Interviewer: The target is the ribonuclease P protein component from Flavobacteriaceae: MKNRFNKTEKLKSKTLIASLFSEGQSVSAYPLRLVYLKIPLSERSQLKVGVSVPKRHFKKAVDRNHIKRLLREGYRLNKVAYFNNIETSYAFMILYIGKKGTTFDEIHTKTQRLFEAFLKKTAP

The starting design is a 72-residue minibinder: MSKKEIKKTIKEITKMALEKPKDEEESREKYKKIKPKLIKLIAAVIKSGDPKFIENVEILILLLYIEYAFDD

Co-folded model of the target and the binder:
């Protein structure tokens, strides 16, 4: 598994996003929250991943897009270490619920904590 | 509310919330429709005591927090 964030990994389906928020579960590592839902396998395990930043604290689109980029980078750099051996497919929404002034180092570290919490909660 | 009705109501409100408002005025207007359904849902979920339904409602409130930019 490469560190790329491929087109097929992106969460775009409106139906799947609706299921994610109506049937999913979550874990947290402040300032991040992960909402996740197990989805049926097609031919092999994969992740469908989206990111979101609320408008309340980030009224400028440039500021929201900056944080979204940090979230995607955090996922991209950590997915191989945490999800290389995943046996089921999931929809993920990675949410930033923190204040202004975050850094890549904070996002990267907290993404690791977030993914550890996910694996612990979904362990058999 | 029955378990089936709780699940249906969660899905209904989620679909309403995902119809993203264009601006702050539309956020308030859409929330006006969502709020009474959400209050009834919260009461039913608390009465049920089902931890899965409690989690579903928490995630639904999170969705509303993310998508709806207006004052309390």
């Amino acid at each position: 598994m490469k560190n790329r964030f491929n087109k097929t990994e992106k969460l775009k389906s409106k139906t799947l996003i609706a299921s994610l928020f109506s049937e999913g579960q979550s874990v947290s590592a402040y300032p991040l929250r992960l909402v996740y839902l197990k989805i049926p396998l097609s031919e092999r395990s994969q992740l469908k991943v989206g990111v979101s930043v609320p408008k309340r604290h980030f009224k400028k689109a440039v500021d929201r897009n900056h944080i979204k980029r940090l979230l995607r980078e955090g996922y991209r750099l950590n997915k191989v270490a945490y999800f290389n051996n995943i046996e089921t497919s999931y929809a993920f929404m990675i949410l930033y619920i923190g204040k202004k002034g975050t850094t890549f180092d904070e996002i990267h570290t907290k993404t690791q904590r977030l993914f550890e919490a996910f694996l612990k909660k979904t362990a058999p | 509310m029955s378990k089936k009705e709780i699940k249906k109501t969660i899905k209904e409100i989620t679909k309403m919330a995902l119809e993203k408002p264009k601006d702050e005025e539309e956020s308030r207007e859409k929330y006006k429709k969502i709020k009474p359904k959400l209050i009834k849902l919260i009461a039913a979920v608390i009465k049920s005591g089902d931890p899965k339904f409690i989690e579903n409602v928490e995630i639904l409130i999170l969705l509303l927090y993310i998508e709806y930019a207006f004052d309390d």

Designer: The structures and outcomes here are all computed predictions, with no binding measurements behind them.

Interviewer: The first mutant combines L18H and F70Q. What do the old residues do, and how does it fare?

Designer: L18, in the binder's first helix, rests against I17 and A18 of a target helix. F70, in the tail loop, hydrogen-bonds through its backbone to target R56. The modelled interaction gets much weaker. H18 keeps the same neighbours, but Q70 has no steady contact, and binder Y68 loses its backbone bond to R56. A polar ring on a hydrophobic patch or a loosened tail could be responsible.

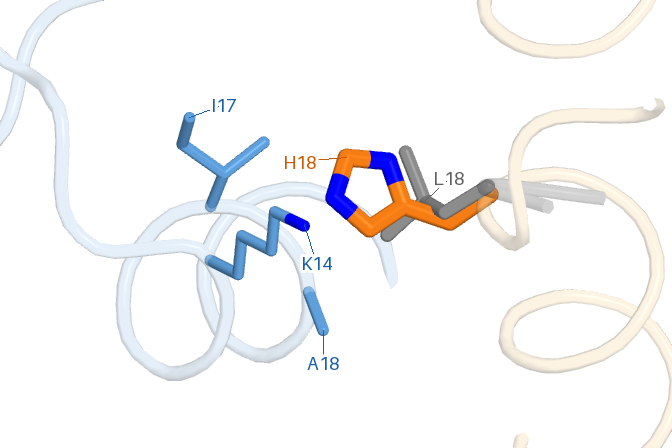
L18H beside target K14, I17 and A18, with the old side chain gray, the new one orange and target residues blue. These views use one predicted model apiece and draw its polar contacts as dashes; the discussion ignores those that don't recur across predictions.

Interviewer: What about K11F with L18D?

Designer: Besides the leucine, that replaces a first-helix lysine that forms a salt bridge with target E23. Predicted binding is sharply reduced, and the binder has no reliable placement from which to read contacts. A carboxylate is plausibly a poor partner for target I17 and A18, though K11F may contribute.

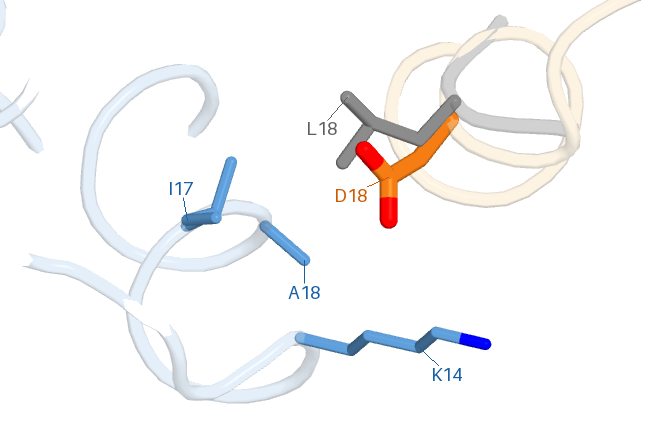
L18D with target K14, I17 and A18.

Interviewer: Is a swap of isomers, I59L, noticeable?

Designer: I59, in the binder's third helix, sits against target F21, Q25, S26 and V35, where the target helix meets the strands. The mutation is predicted to be harmful. Leucine touches G24, Q25 and V35 but leaves F21 and S26, and small gains elsewhere don't compensate. Side-chain shape seems to matter here, beyond hydrophobicity.

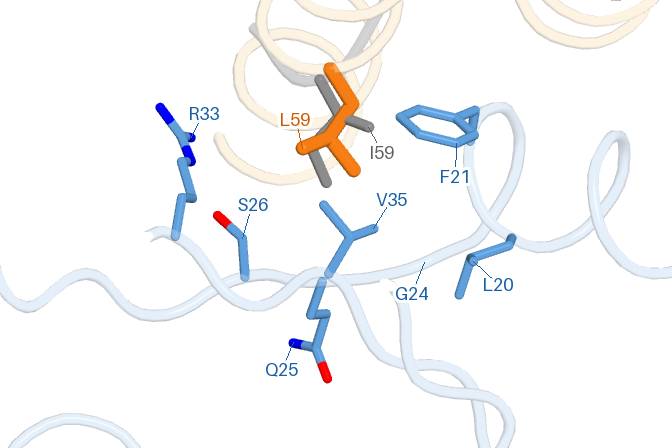
I59L among target L20, F21, G24, Q25, S26, R33 and V35.

Interviewer: And N56R, on the same helix?

Designer: Binder N56 only grazes target F21 through G24. With arginine, the modelled interaction becomes far weaker. The new side chain lies against target E23 without forming a salt bridge. It may be too bulky for the end of that helix, but the contacts don't explain so large a loss.

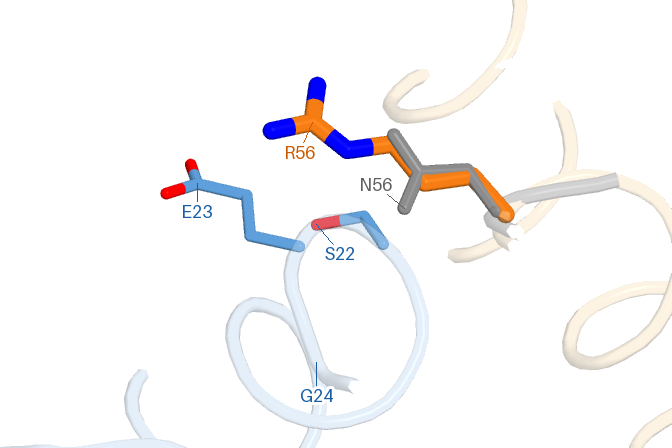
N56R near target S22, E23 and G24.

Interviewer: How does L60K do?

Designer: L60, also in the third helix, just brushes target F21. Replacing it is predicted to be very harmful, and no dependable binding arrangement emerges. Lysine may bring charge too near the hydrophobic contact, or the leucine may support the binder's own fold.

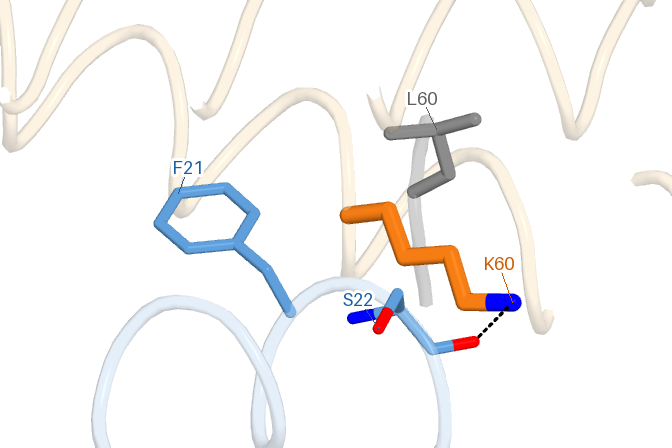
L60K with target F21 and S22.

Interviewer: Suppose E58D and Y65T go in together.

Designer: Both are in the third helix. E58 hardly reaches target R33, while Y65 lies against P54 and R56 in a target loop and hydrogen-bonds to H57. Predicted binding is reduced. D58 gains a salt bridge with R33, but T65 only skims R56. The binder shifts, its F70 meets target I17, and its Y68 loses the bond to R56. The weakened hold on the loop may outweigh the new charge pair.

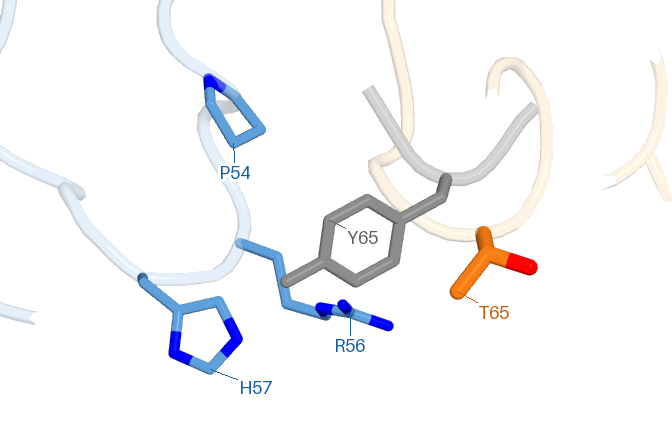
Y65T beside target P54, R56 and H57.

Interviewer: What if Y65Q is paired with T14V?

Designer: T14, in the first helix, nestles against target A18, F21 and S22, and Y65 holds the loop as before. Predicted binding is essentially unchanged. V14 keeps those neighbours, while Q65 makes only glancing contact with the loop. Binder I66 picks up target F21 and S52, and Y68 again loses its bond. Gains and losses may cancel, so the starting design remains the parent.

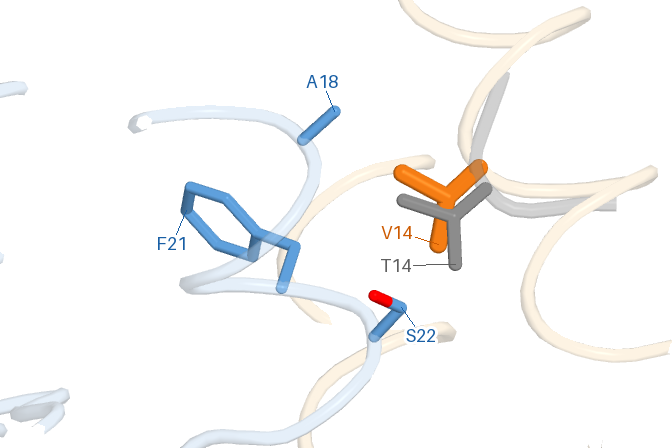
T14V against target A18, F21 and S22.

Interviewer: And T14V with A69P?

Designer: T14 sits as just described, and A69, in the tail, is only faintly in touch with target K55 and R56. The pair is predicted to be helpful, and this mutant becomes the parent. P69 now presses against K55 and R56, while V14 retains the threonine's contacts. Proline may stiffen the tail, and valine offers a similar shape without a hydroxyl to bury. Neither can take sole credit.

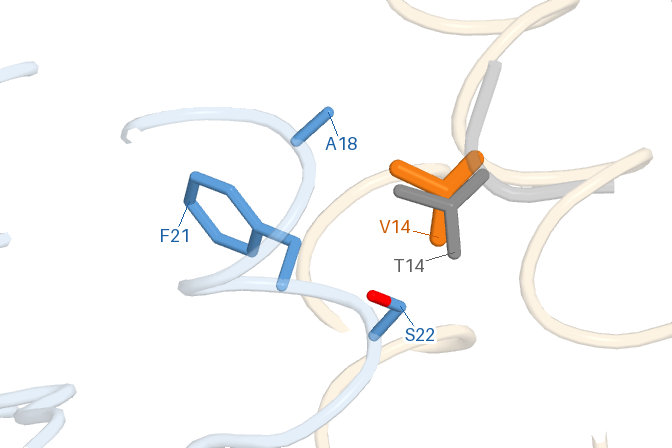
T14V with target A18, F21 and S22.

Interviewer: On that parent, what happens with L18P and N56R?

Designer: Binder L18 still covers target I17 and A18, and N56 lightly touches the end of the target helix. The modelled interaction gets much weaker. P18 has no stable contact, and proline probably distorts the first helix. The new arginine hydrogen-bonds to the target backbone from F21 to G24, and binder Y65 gains backbone bonds to the loop. However, Y65 loses its bond to target H57, K11 its bridge to target E23, and L62 its contact with target L95. Since N56R was harmful alone, either mutation could be at fault.

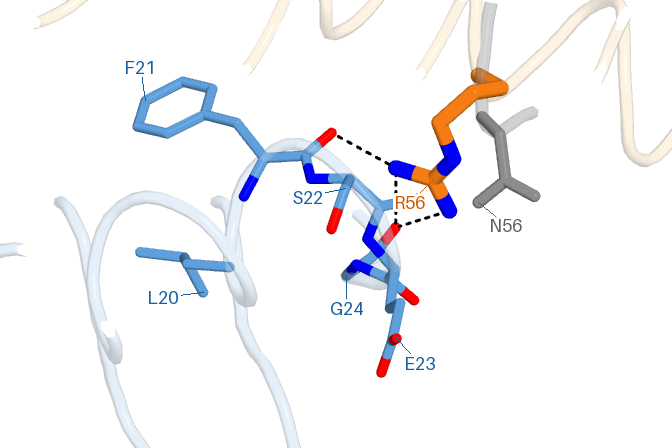
N56R alongside target L20, F21, S22, E23 and G24.

Interviewer: How about L18M with F70D?

Designer: These replace the leucine on target I17 and A18 and the tail residue whose backbone bonds to target R56. The combination is predicted to be harmful. M18 keeps its neighbours and reaches target K14, and D70 forms a salt bridge with R56. Those contacts look favourable, so they leave the result unexplained.

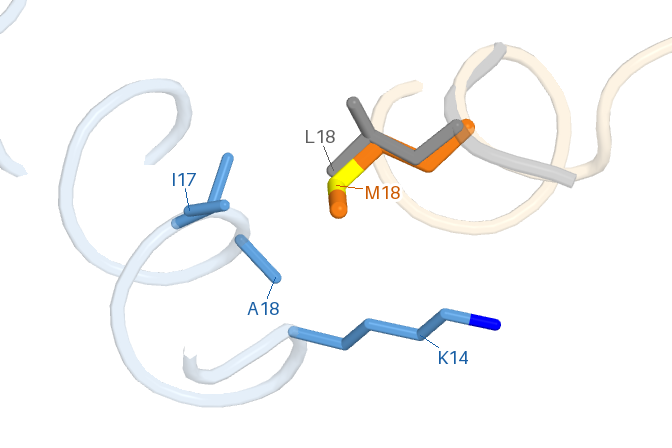
L18M near target K14, I17 and A18.

Interviewer: What does Y65M do by itself?

Designer: It removes the ring lying on target P54 and R56, along with the hydrogen bond to H57. Predicted binding is improved, so the parent now carries T14V, A69P and Y65M. M65 rests on R56 and H57, and its backbone bonds to the backbones of target K55 and R56. Binder I66 also bonds to the K55 backbone and reaches target F21 and S52, although Y68 and P69 lose their contacts with R56. A long, flexible, nonpolar side chain may let the helix end settle against the loop while still covering it, which threonine and glutamine scarcely did.

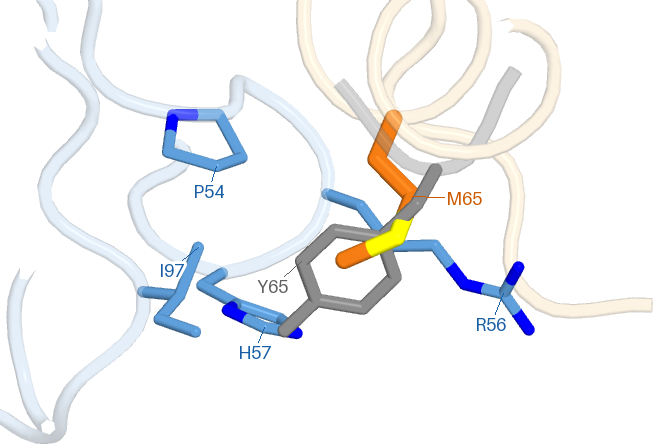
Y65M with target P54, R56, H57 and I97.

Interviewer: Does the charge reversal K4E matter?

Designer: K4, near the start of the first helix, has no lasting contact with the target. The mutation is predicted to be harmless. Glutamate makes no steady contact either, so the position is probably too remote to matter. The parent keeps its lysine.

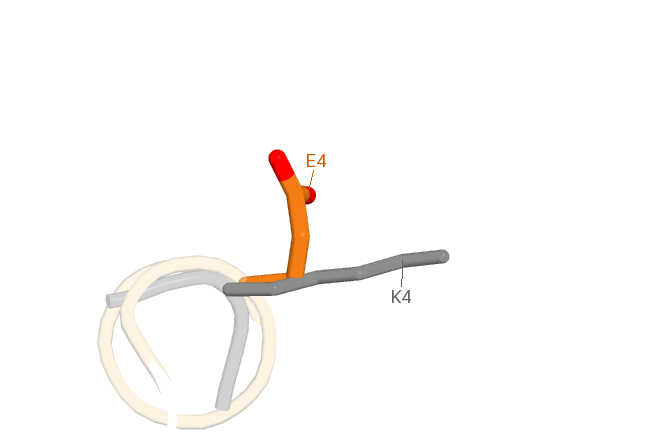
K4E, with no target residue near enough to draw.

Interviewer: And L63I?

Designer: L63, in the third helix, leans on target F21. The modelled interaction gets weaker. Isoleucine still touches F21, so no lost contact accounts for it. Leucine's shape may simply fit the ring better.

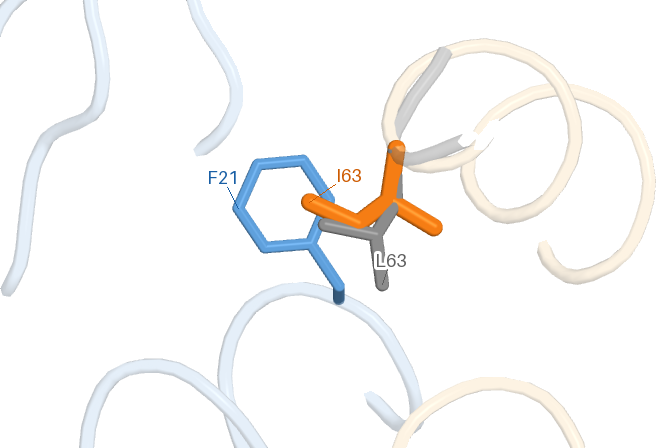
L63I next to target F21.

Interviewer: What about lengthening a tail residue with D71E?

Designer: In the current parent, D71 forms salt bridges with target R56 and K59. Predicted binding stays about the same. E71 gives up the bridges but lies against R56 and hydrogen-bonds to it through the backbone. These exposed contacts appear interchangeable, and D71 stays.

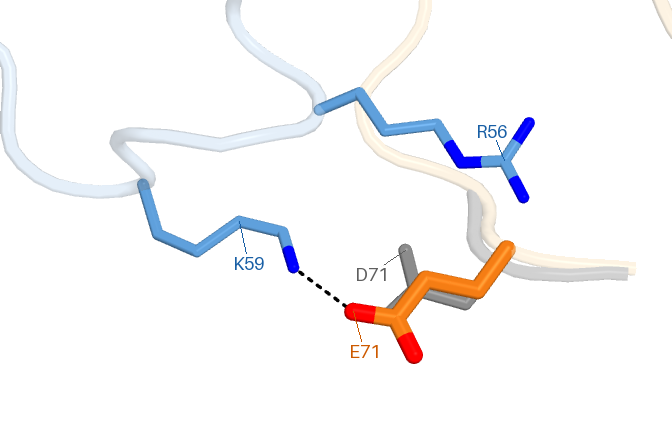
D71E with target R56 and K59.

Interviewer: How does P69G fare?

Designer: Binder P69 now rests against target K55 and K59. Changing it to glycine is predicted to be harmful. G69 loses both contacts and merely grazes target K68. That fits proline supplying surface and rigidity, although glycine is unusually flexible, so it doesn't establish how much proline gained over alanine.

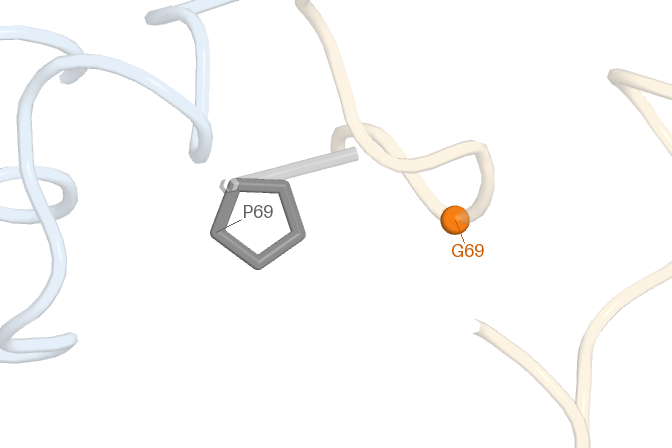
P69G, with the old binder overlaid on the new pose and no target residue near enough to draw.

Interviewer: Take two methionines, I10M and K52M.

Designer: I10, in the first helix, contacts target S22. K52, in the third, by now only skirts target E23, G24 and Q25. Predicted binding is reduced. M10 hardly meets S22 and M52 just brushes Q25, while binder D71 gains a backbone bond to target R56. Looser packing at S22 or the loss of a positive charge near E23 could explain it.

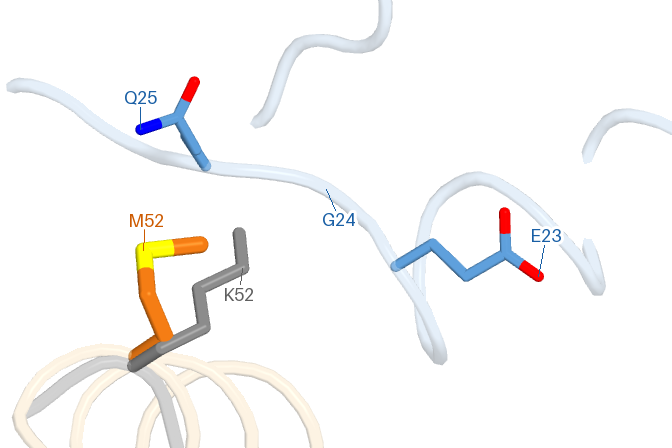
K52M near target E23, G24 and Q25.

Interviewer: What comes of I59V with L63M?

Designer: Both third-helix residues touch target F21, and I59 also reaches Q25, S26 and V35. Together the mutations weaken the modelled interaction. V59 keeps F21 and V35 but falls short of Q25 and S26, and M63 stays on F21. Their effects can't be separated, but the result agrees with the single mutants in suggesting a shape-sensitive surface.

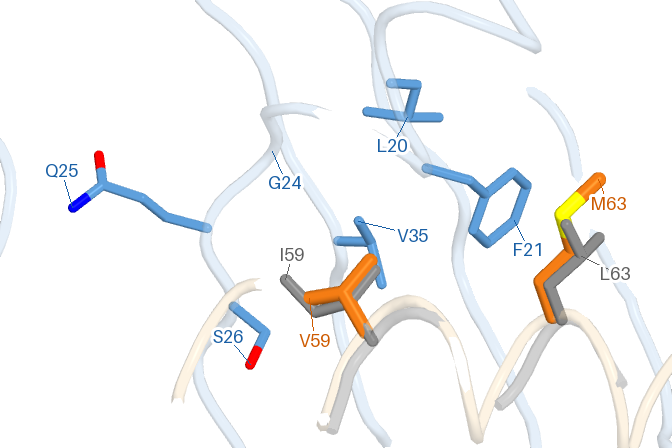
I59V and L63M among target L20, F21, G24, Q25, S26 and V35.

Interviewer: And E55L with I66Y?

Designer: E55, in the third helix, touches target Q25, hydrogen-bonds to the S26 backbone and forms a salt bridge with K121. I66, further along, contacts target F21, S52 and L95 and the K55 backbone. This mutant is predicted to be harmful. L55 keeps only Q25. The binder shifts, and Y66 lies on target P54 and H57, taking over the backbone pairing with K55 and R56 that binder M65 loses. Tyrosine may be too large for the isoleucine's place, though the lost polar bonds could also count.

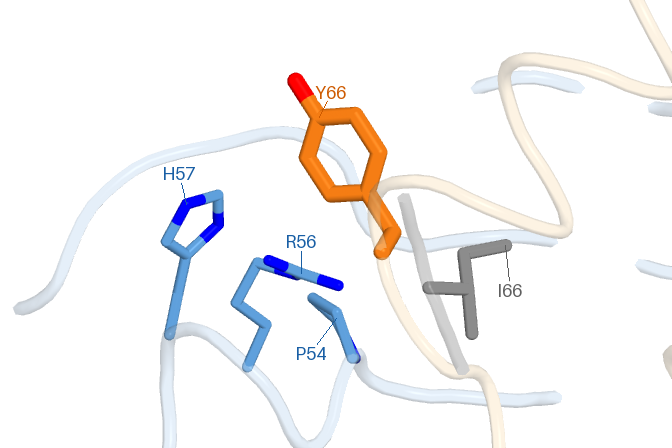
I66Y with target P54, R56 and H57, the old binder overlaid on the new pose.

Interviewer: What about two serines, K11S and E55S?

Designer: Binder K11 bridges to target E23, and E55 has those links to Q25, S26 and K121. The pair is predicted to be harmless. S11 only grazes target S22 and S55 has no consistent contact, so the bridges seem to contribute little, perhaps because water competes for them. That also points towards I66Y in the previous mutant, without proving it. The parent is retained.

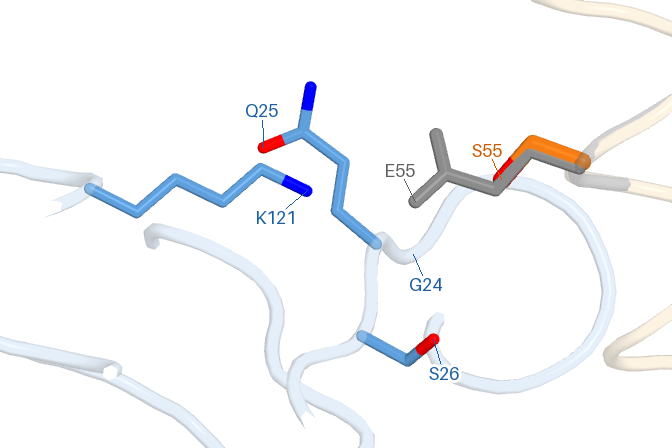
E55S near target G24, Q25, S26 and K121.

Interviewer: Which design comes out best overall?

Designer: The one carrying T14V, Y65M and A69P. Its predicted binding is greatly improved over the start, and its interface is modelled with confidence. Its sequence is: MSKKEIKKTIKEIVKMALEKPKDEEESREKYKKIKPKLIKLIAAVIKSGDPKFIENVEILILLLMIEYPFDD

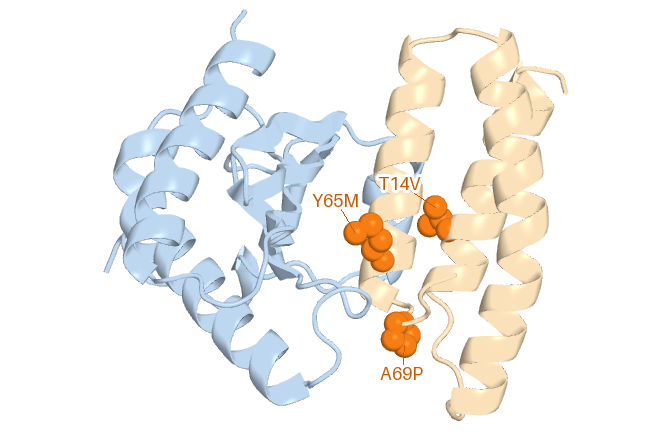
The final complex, with the target pale blue, the binder pale orange and side chains that differ from the start as orange spheres.

Interviewer: So what does this target want from a binder?

Designer: The predictions favour closely fitted nonpolar side chains around target F21: isoleucine at binder positions 59 and 66, leucine at 63, and valine or threonine at 14. Leucine at 18 covers target I17 and A18, and isoleucine at 10 meets S22, although those two were only changed alongside other mutations. At the target loop from K55 to K59, the predictions favour methionine at binder position 65, with backbone pairing at the helix end, and proline at 69.

Exposed charges look more negotiable. Serines at binder positions 11 and 55 and glutamate at 4 or 71 are tolerated, and mutants with new salt bridges at 58 or 70 bring no predicted gain. The predictions argue against arginine at 56, lysine at 60 and glycine at 69, and less directly against polar residues or proline at 18 and a large ring at 66. Around target F21, even swapping leucine and isoleucine weakens the modelled interaction.